# Covering an oily surface on integration host factor subunit beta

The chemical problem was to cover a long, greasy surface with charges scattered around it. Leucines, isoleucines, methionines and phenylalanines lined the site, across both helices and strands, with arginine, lysine and aspartate nearby. A binder had to fit the nonpolar parts without stranding a polar group away from water.

The target was the beta subunit of bacterial integration host factor, a DNA-bending protein, and the binder was a three-helix miniprotein of 74 residues. Every structure and binding outcome here came from computation, and none from measurement.

Target sequence: MTKSELISRLAARFPQLVTKDAELSVKMILDAMAKSLTEGQRIEIRGFGSFDLNYRPPRIGRNPKSGEKVHVPEKYVPHFKAGKEMRERVDYQKD

Starting binder: HHPSVEELIDAYADSPPEILRAARDKFVDNADKVVERLAKENPGRAKMLREVAEALKEEIRAIFEGYIERAENQ

Structure prediction before any mutation:
Amino acid sequence: MTKSELISRLAARFPQLVTKDAELSVKMILDAMAKSLTEGQRIEIRGFGSFDLNYRPPRIGRNPKSGEKVHVPEKYVPHFKAGKEMRERVDYQKD
Amino acid sequence: HHPSVEELIDAYADSPPEILRAARDKFVDNADKVVERLAKENPGRAKMLREVAEALKEEIRAIFEGYIERAENQ
């Protein structure tokens, strides 16, 4: 899902979002949410474990067959950390 | 630099259903906290901010519920 998809869904549901005032309000909320969620990315599930989002910055890679440069965009990868009880059952997973 | 809300949601797209439900609830709760702070800081915008936030929370729930359906039907 891209950034424009969420805004498009809102516009279809709330036609008044075409006003500059509504658009500004959407942007204010989304920006504040992004900042807040980045600070508290860990998701705890009691008795199970937690999930973090690991940031991977953008980089220049190479196509191994052609040797051409490839832009690899930034991404966030979920990382599961099992709780103590879950680790004893799934000893195979990494921390 | 911070990722967009959409990018953060998409990071969970292939997660198990229990993770998706926890993430959904976290995003909705975050929207509630953010909206009330912004409304206090911008009282002239408070009505619009709250109306937009309700629509946004509904769309966030819908996105996560689509991910949950897919995960449960695989």

Each trial made replacements in the best binder so far, which we call the reference.

## Trial 1: Glu58Lys

We began in the binder's third helix, where Glu58 lay against target Arg13 and formed a salt bridge. Reversing its charge left predicted affinity about level, so the starting design remained the reference. Lys58 only grazed Arg13, which suggested that this bridge was worth little, perhaps because water competed for both charges.

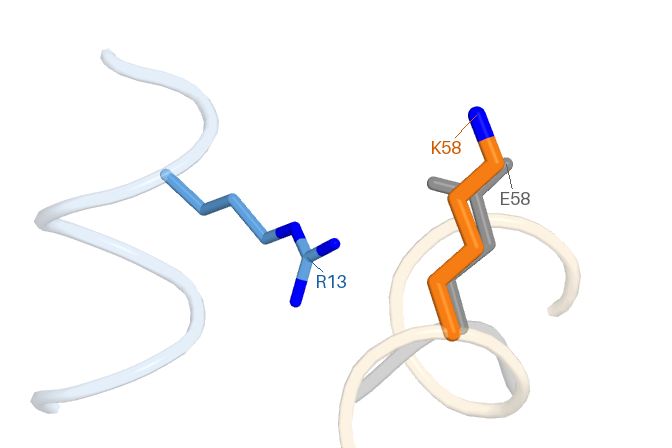
Glu58Lys beside target Arg13, with the old side chain in gray, the new one in orange and target residues in blue. The close-ups each come from a single predicted structure, whose polar contacts are dashed; a bond that most other predictions lack is treated as absent in the text.

## Trial 2: Glu6Pro

Near the start of the first helix, binder Glu6 touched target Met1, Thr2, Lys3 and Leu6, and hydrogen-bonded to the Leu6 backbone. With proline there, predicted affinity rose, and this became the reference. Pro6 gave up the hydrogen bond and Met1 but kept the rest, while binder Pro3 and Leu8 gained contact with target Thr38. Proline suits a helix's first turn and may have steadied this end.

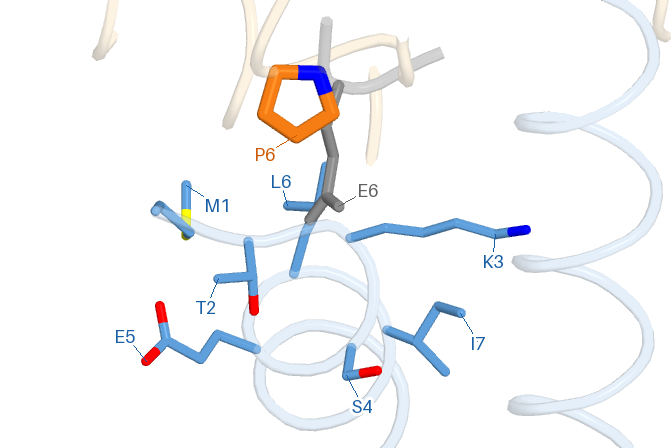
Glu6Pro among target residues Met1 through Ile7.

## Trial 3: Lys26Tyr, Val35Thr, Asn42Asp

In the binder's second helix, Lys26 rested on target Ile43 and Val35 on target Ile29, while loop residue Asn42 brushed target Met28. Together the replacements were computed to be roughly neutral, and were not kept. Tyr26 added contact with target Leu37 and a hydrogen bond to Gln41, but Thr35 and Asp42 loosened their hold. Gains and losses may have cancelled.

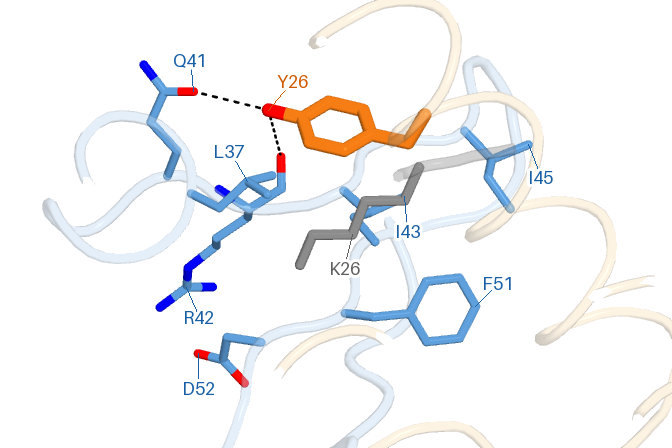
Lys26Tyr with nearby target residues, including Leu37, Gln41 and Ile43.

## Trial 4: Glu18Val, Ala31Tyr, Leu56Trp

Binder Glu18 and Ala31, in the second helix, touched target Phe48 and Met33 respectively, and Leu56, in the third, nestled against target Leu10, Ile29 and Leu30. The variant was a far poorer predicted binder and was dropped. No reliable bound arrangement emerged. The large rings plausibly crowded the target's helices, though no single replacement could be blamed.

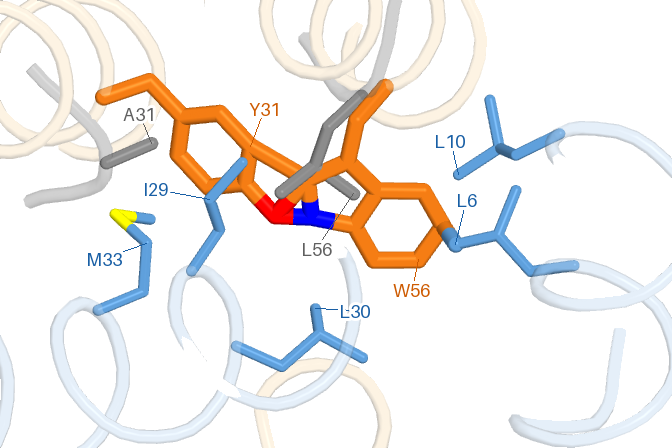
Leu56Trp and Ala31Tyr with target Leu6, Leu10, Ile29, Leu30 and Met33.

## Trial 5: Lys26Arg

We returned to binder Lys26, on target strand residue Ile43. Arginine made no appreciable difference to predicted affinity, and lysine stayed. Arg26 touched the same isoleucine. Lysine, arginine and tyrosine all offer a nonpolar stretch with a polar tip, which may have been all this position needed.

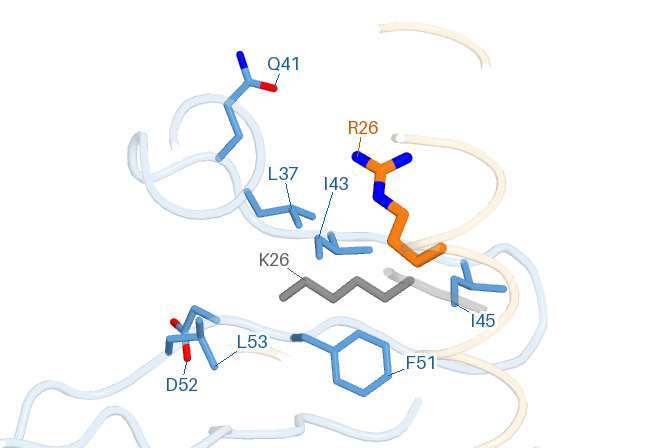
Lys26Arg with target Ile43 and neighbors including Leu37, Gln41 and Asp52.

## Trial 6: Phe27His, Asp29Thr, Arg45His

In the second helix, binder Phe27 leaned on target Leu37, and Asp29 had no lasting partner. Third-helix Arg45 formed a salt bridge with target Asp21, touched Leu24 and hydrogen-bonded to Ser25. The set was predicted to diminish binding and was discarded. His27 still met Leu37 and Thr29 stayed unengaged, but His45 lost its grip on the target. Being shorter and mostly uncharged, that histidine was the likeliest cause.

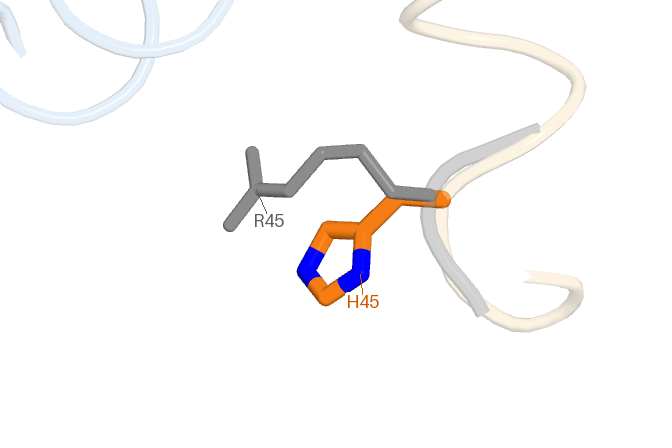
Arg45His, with the old binder laid onto the new pose and no target residue near enough to draw.

## Trial 7: Ala11Arg, Ser15Pro, Ile19Leu

Binder Ala11, in the first helix, lightly touched target Leu53, Tyr76 and Pro78. Loop residue Ser15 skimmed the same proline, and second-helix Ile19 had no consistent contact. Predicted affinity fell steeply, so the reference stood. The variant could not be placed with confidence. Arginine may have fitted badly against the nonpolar strands, or proline may have redirected the loop.

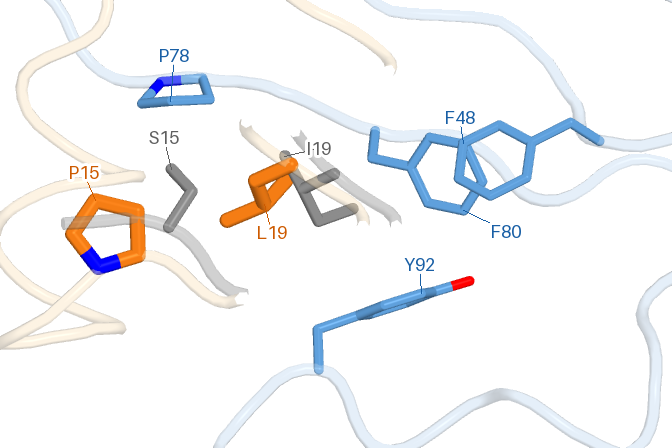
Ile19Leu and Ser15Pro, laid onto the earlier design's pose, with target Phe48, Pro78, Phe80 and Tyr92.

## Trial 8: Ala11Ser, Ala55Tyr, Leu56Tyr

Alongside binder Ala11, with its light contacts on target Leu53, Tyr76 and Pro78, two third-helix residues changed. Ala55 grazed target Leu10 and Arg13, and Leu56 sat against target Leu10, Ile29 and Leu30. The combination was computed to be strongly unfavorable and was set aside. Again there was no trustworthy pose. Both variants with a ring at position 56 had now fared badly, hinting at limited room, although each carried other replacements.

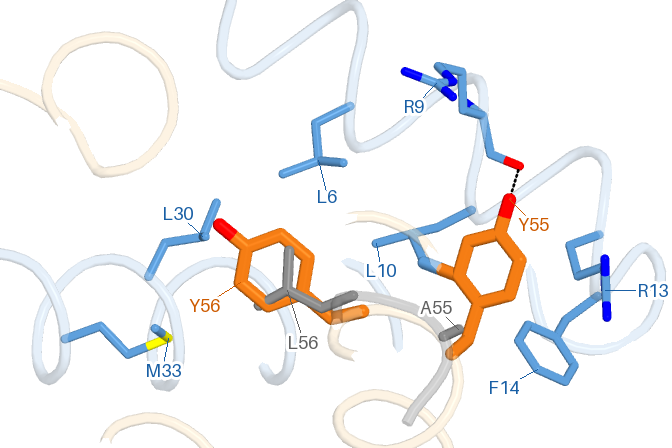
Leu56Tyr and Ala55Tyr with target residues including Leu10, Arg13, Phe14 and Leu30.

## Trial 9: Leu38Val

Late in the second helix, binder Leu38 spanned target Met28 and Ile29. Shortening it gave a better predicted binder, which took over as the reference. Val38 held only Met28, which binder Asn42 now also touched, and binder Glu18 left target Phe48. These shifts did not readily explain the gain.

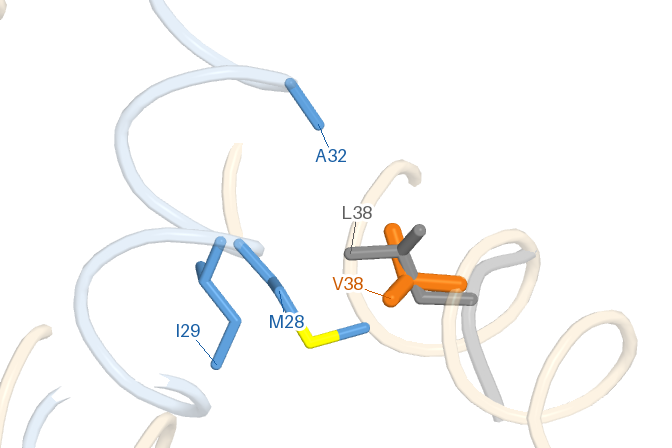
Leu38Val with target Met28, Ile29 and Ala32.

## Trial 10: Val34Phe, Leu49Glu, Ala55Ser

Second-helix Val34 of the binder touched target Ala32 and Met33. In the third helix, Leu49 covered target Ser25, Met28 and Ile29, and Ala55 met target Phe14. Predicted affinity fell sharply, and nothing was carried forward. Phe34 additionally reached target Ser36 and Ser55 kept Phe14, but Glu49 offered only a hydrogen bond to Ser25. Binder Val38 and Asn42 also lost Met28. Putting a charge on this oily patch was probably costly, and the larger ring may have pushed the helices apart.

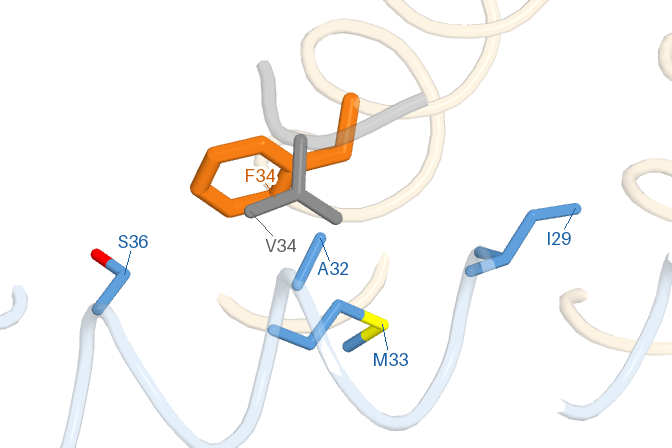
Val34Phe with target Ile29, Ala32, Met33 and Ser36.

## Trial 11: His2Tyr, Pro6Ala, Asp25Ala

In the binder's opening loop, His2 brushed target Ala34, Lys35 and Thr38. Pro6 touched target Lys3 and Leu6, and second-helix Asp25 had no steady partner. These replacements were predicted to diminish binding greatly and were rejected. Yet Tyr2 pressed more firmly on its neighbors, and Ala6 touched target Met1, Thr2 and Leu6, though no longer Lys3. Ala25 stayed unengaged. The contacts explained little, but losing proline's rigidity would fit trial 2.

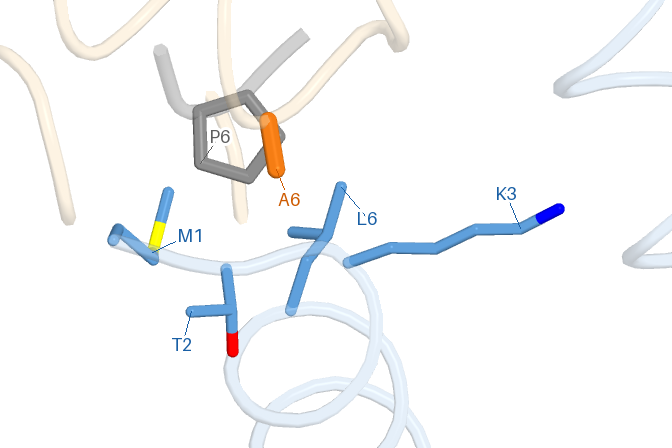
Pro6Ala with target Met1, Thr2, Lys3 and Leu6.

## Trial 12: Ser4Thr

Just before the first helix, binder Ser4 lay against target Lys3. Threonine was an essentially equal predicted binder, so the reference was unchanged. Thr4 kept that contact, and binder Ala11 settled onto target Tyr76. Both serine and threonine can cap a helix, so they probably did the same job.

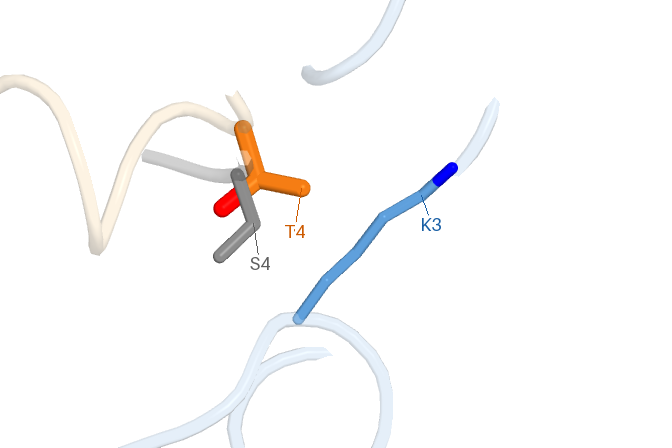
Ser4Thr beside target Lys3.

## Trial 13: Ala31Gly, Leu49Ile, Glu59Gln

Binder Ala31 rested on target Met33, and Leu49 on target Ser25, Met28 and Ile29. Third-helix Glu59 loosely approached target Met1, Leu6, Arg9, Leu10 and Arg13. The computed effect was highly unfavorable, and the variant was abandoned. Gly31 scarcely reached Met33, Ile49 kept only Ile29, and Gln59 lay on Leu6. Binder Arg45 also lost its hydrogen bonds to target Ser25 and the Asp21 backbone. Thinner packing and glycine's poor helix preference may both have contributed.

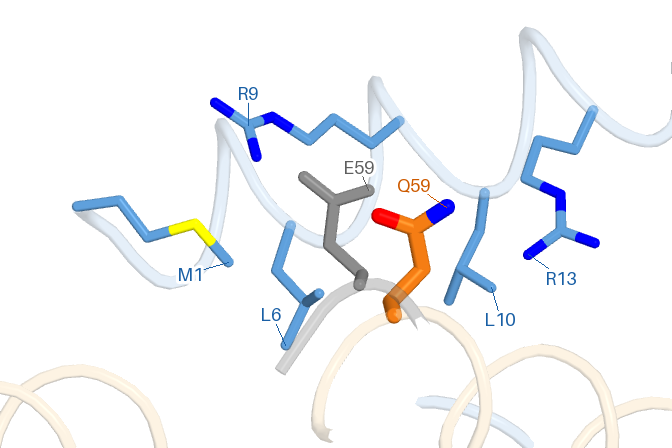
Glu59Gln with target Met1, Leu6, Arg9, Leu10 and Arg13.

## Trial 14: His2Met, Ser4Thr, Val52Leu

Binder His2 skimmed target Ala34, Lys35 and Thr38, Ser4 touched target Lys3, and third-helix Val52 sat among target Phe14, Ser25, Val26 and Ile29. The trio was predicted to boost binding and became the reference. Met2 lay firmly on Ala34 and Lys35, Thr4 kept Lys3, and Leu52 touched Phe14, Ala22 and Val26. Since Ser4Thr alone had been neutral, the new nonpolar side chains probably mattered more, but we could not divide the credit.

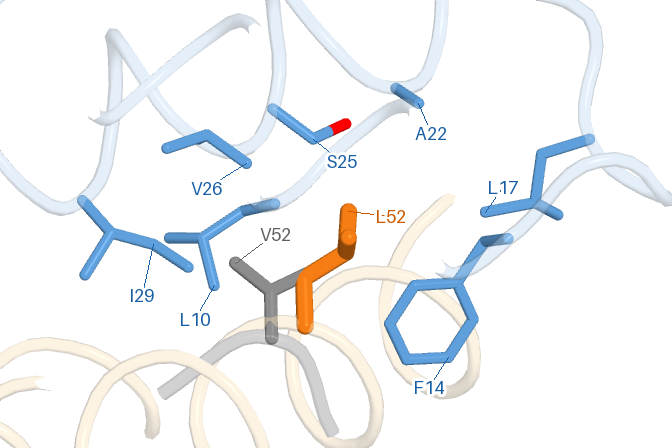
Val52Leu with target residues including Phe14, Ala22, Ser25, Val26 and Ile29.

## Trial 15: Phe27Glu, Arg37His, Ala55Leu

In the binder's second helix, Phe27 covered target Leu37 and Arg37 grazed target Ala32, while third-helix Ala55 faced target Phe14. A much poorer predicted binder resulted, and the reference held. No dependable pose was found. Glutamate would be an awkward partner for leucine, and position 55 may have lacked room for a larger group.

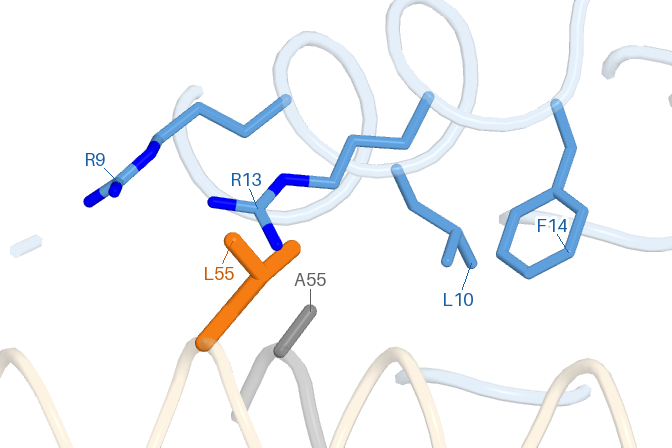
Ala55Leu with target Arg9, Leu10, Arg13 and Phe14.

## Trial 16: Pro16Ser, Val38Leu, Glu51Leu

Binder Pro16, in a loop, had no lasting target contact. Val38 touched target Met28, and third-helix Glu51 lay against target Phe14. Predicted affinity rose, making this the new reference. Ser16 remained unengaged, Leu38 regained target Ile29, and Leu51 stayed on Phe14. Binder Tyr12 and Glu18 also picked up target Phe51 and Phe48, respectively. Leucine plausibly suited Phe14 better than a carboxylate had. Restoring Leu38 undid trial 9, so that position's preference either depended on context or was outweighed here.

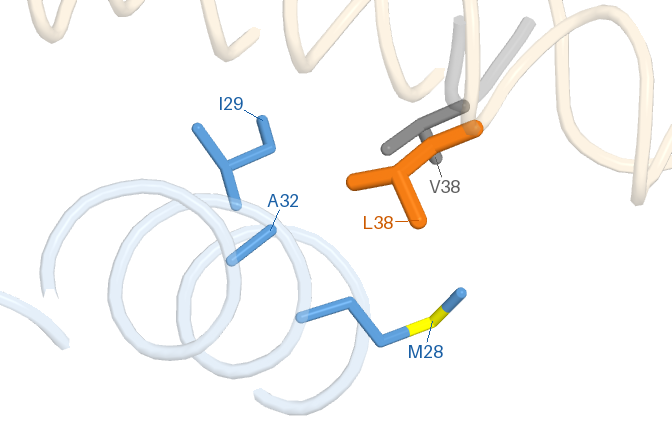
Val38Leu with target Met28, Ile29 and Ala32.

## Trial 17: Pro3Leu

In the binder's opening loop, Pro3 touched target Thr38 and Tyr76. Predicted affinity hardly moved with leucine, and proline was retained. Leu3 kept Tyr76, but both it and binder Leu8 lost Thr38, suggesting that those contacts counted for little.

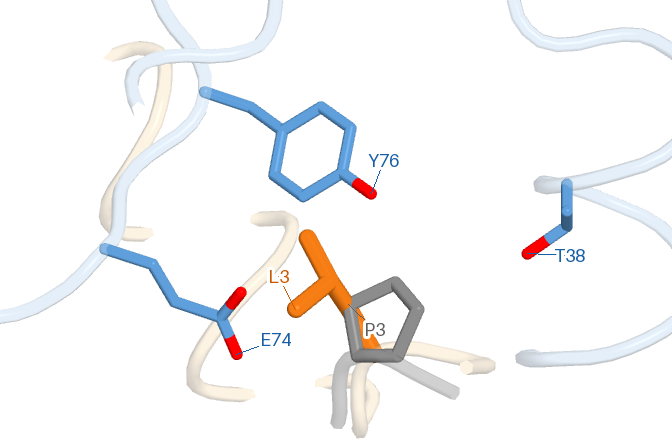
Pro3Leu with target Thr38, Glu74 and Tyr76.

## What this target wanted

The best design was the reference from trial 16, a far better predicted binder than the start, with a confidently modelled interface. It carried His2Met, Ser4Thr, Glu6Pro, Pro16Ser, Glu51Leu and Val52Leu.

Final binder: HMPTVPELIDAYADSSPEILRAARDKFVDNADKVVERLAKENPGRAKMLRLLAEALKEEIRAIFEGYIERAENQ

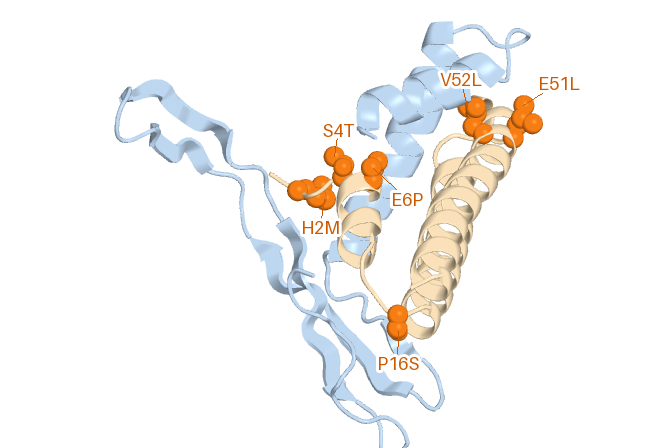
The whole final complex, with the target in pale blue, the binder in pale orange and side chains that differ from the start as orange spheres.

The predictions favored medium-sized nonpolar side chains along the target's helices. Binder Leu49 and Leu56 covered target Ile29, while Leu51 and Leu52 met target Phe14. Val34 and small alanines at binder positions 31 and 55 completed the fit, and position 38 accepted valine or leucine. Binder Phe27 covered target Leu37, and Ala11, Tyr12 and Ile19 lay on the target's strands.

At the edges, the predictions favored proline at binder position 6 and, less certainly, a long cation at 45 to reach target Asp21 and Ser25. Binder positions 3, 4, 26 and 58 tolerated the alternatives tried.

The things to avoid were inferred from grouped replacements, so each remained tentative. The predictions went against bulky rings at binder positions 31, 34 and 56, carboxylates at 27 and 49, and departures from alanine at 11, 31 and 55. Overall they favored close, uncrowded nonpolar packing, with charges left at the rim.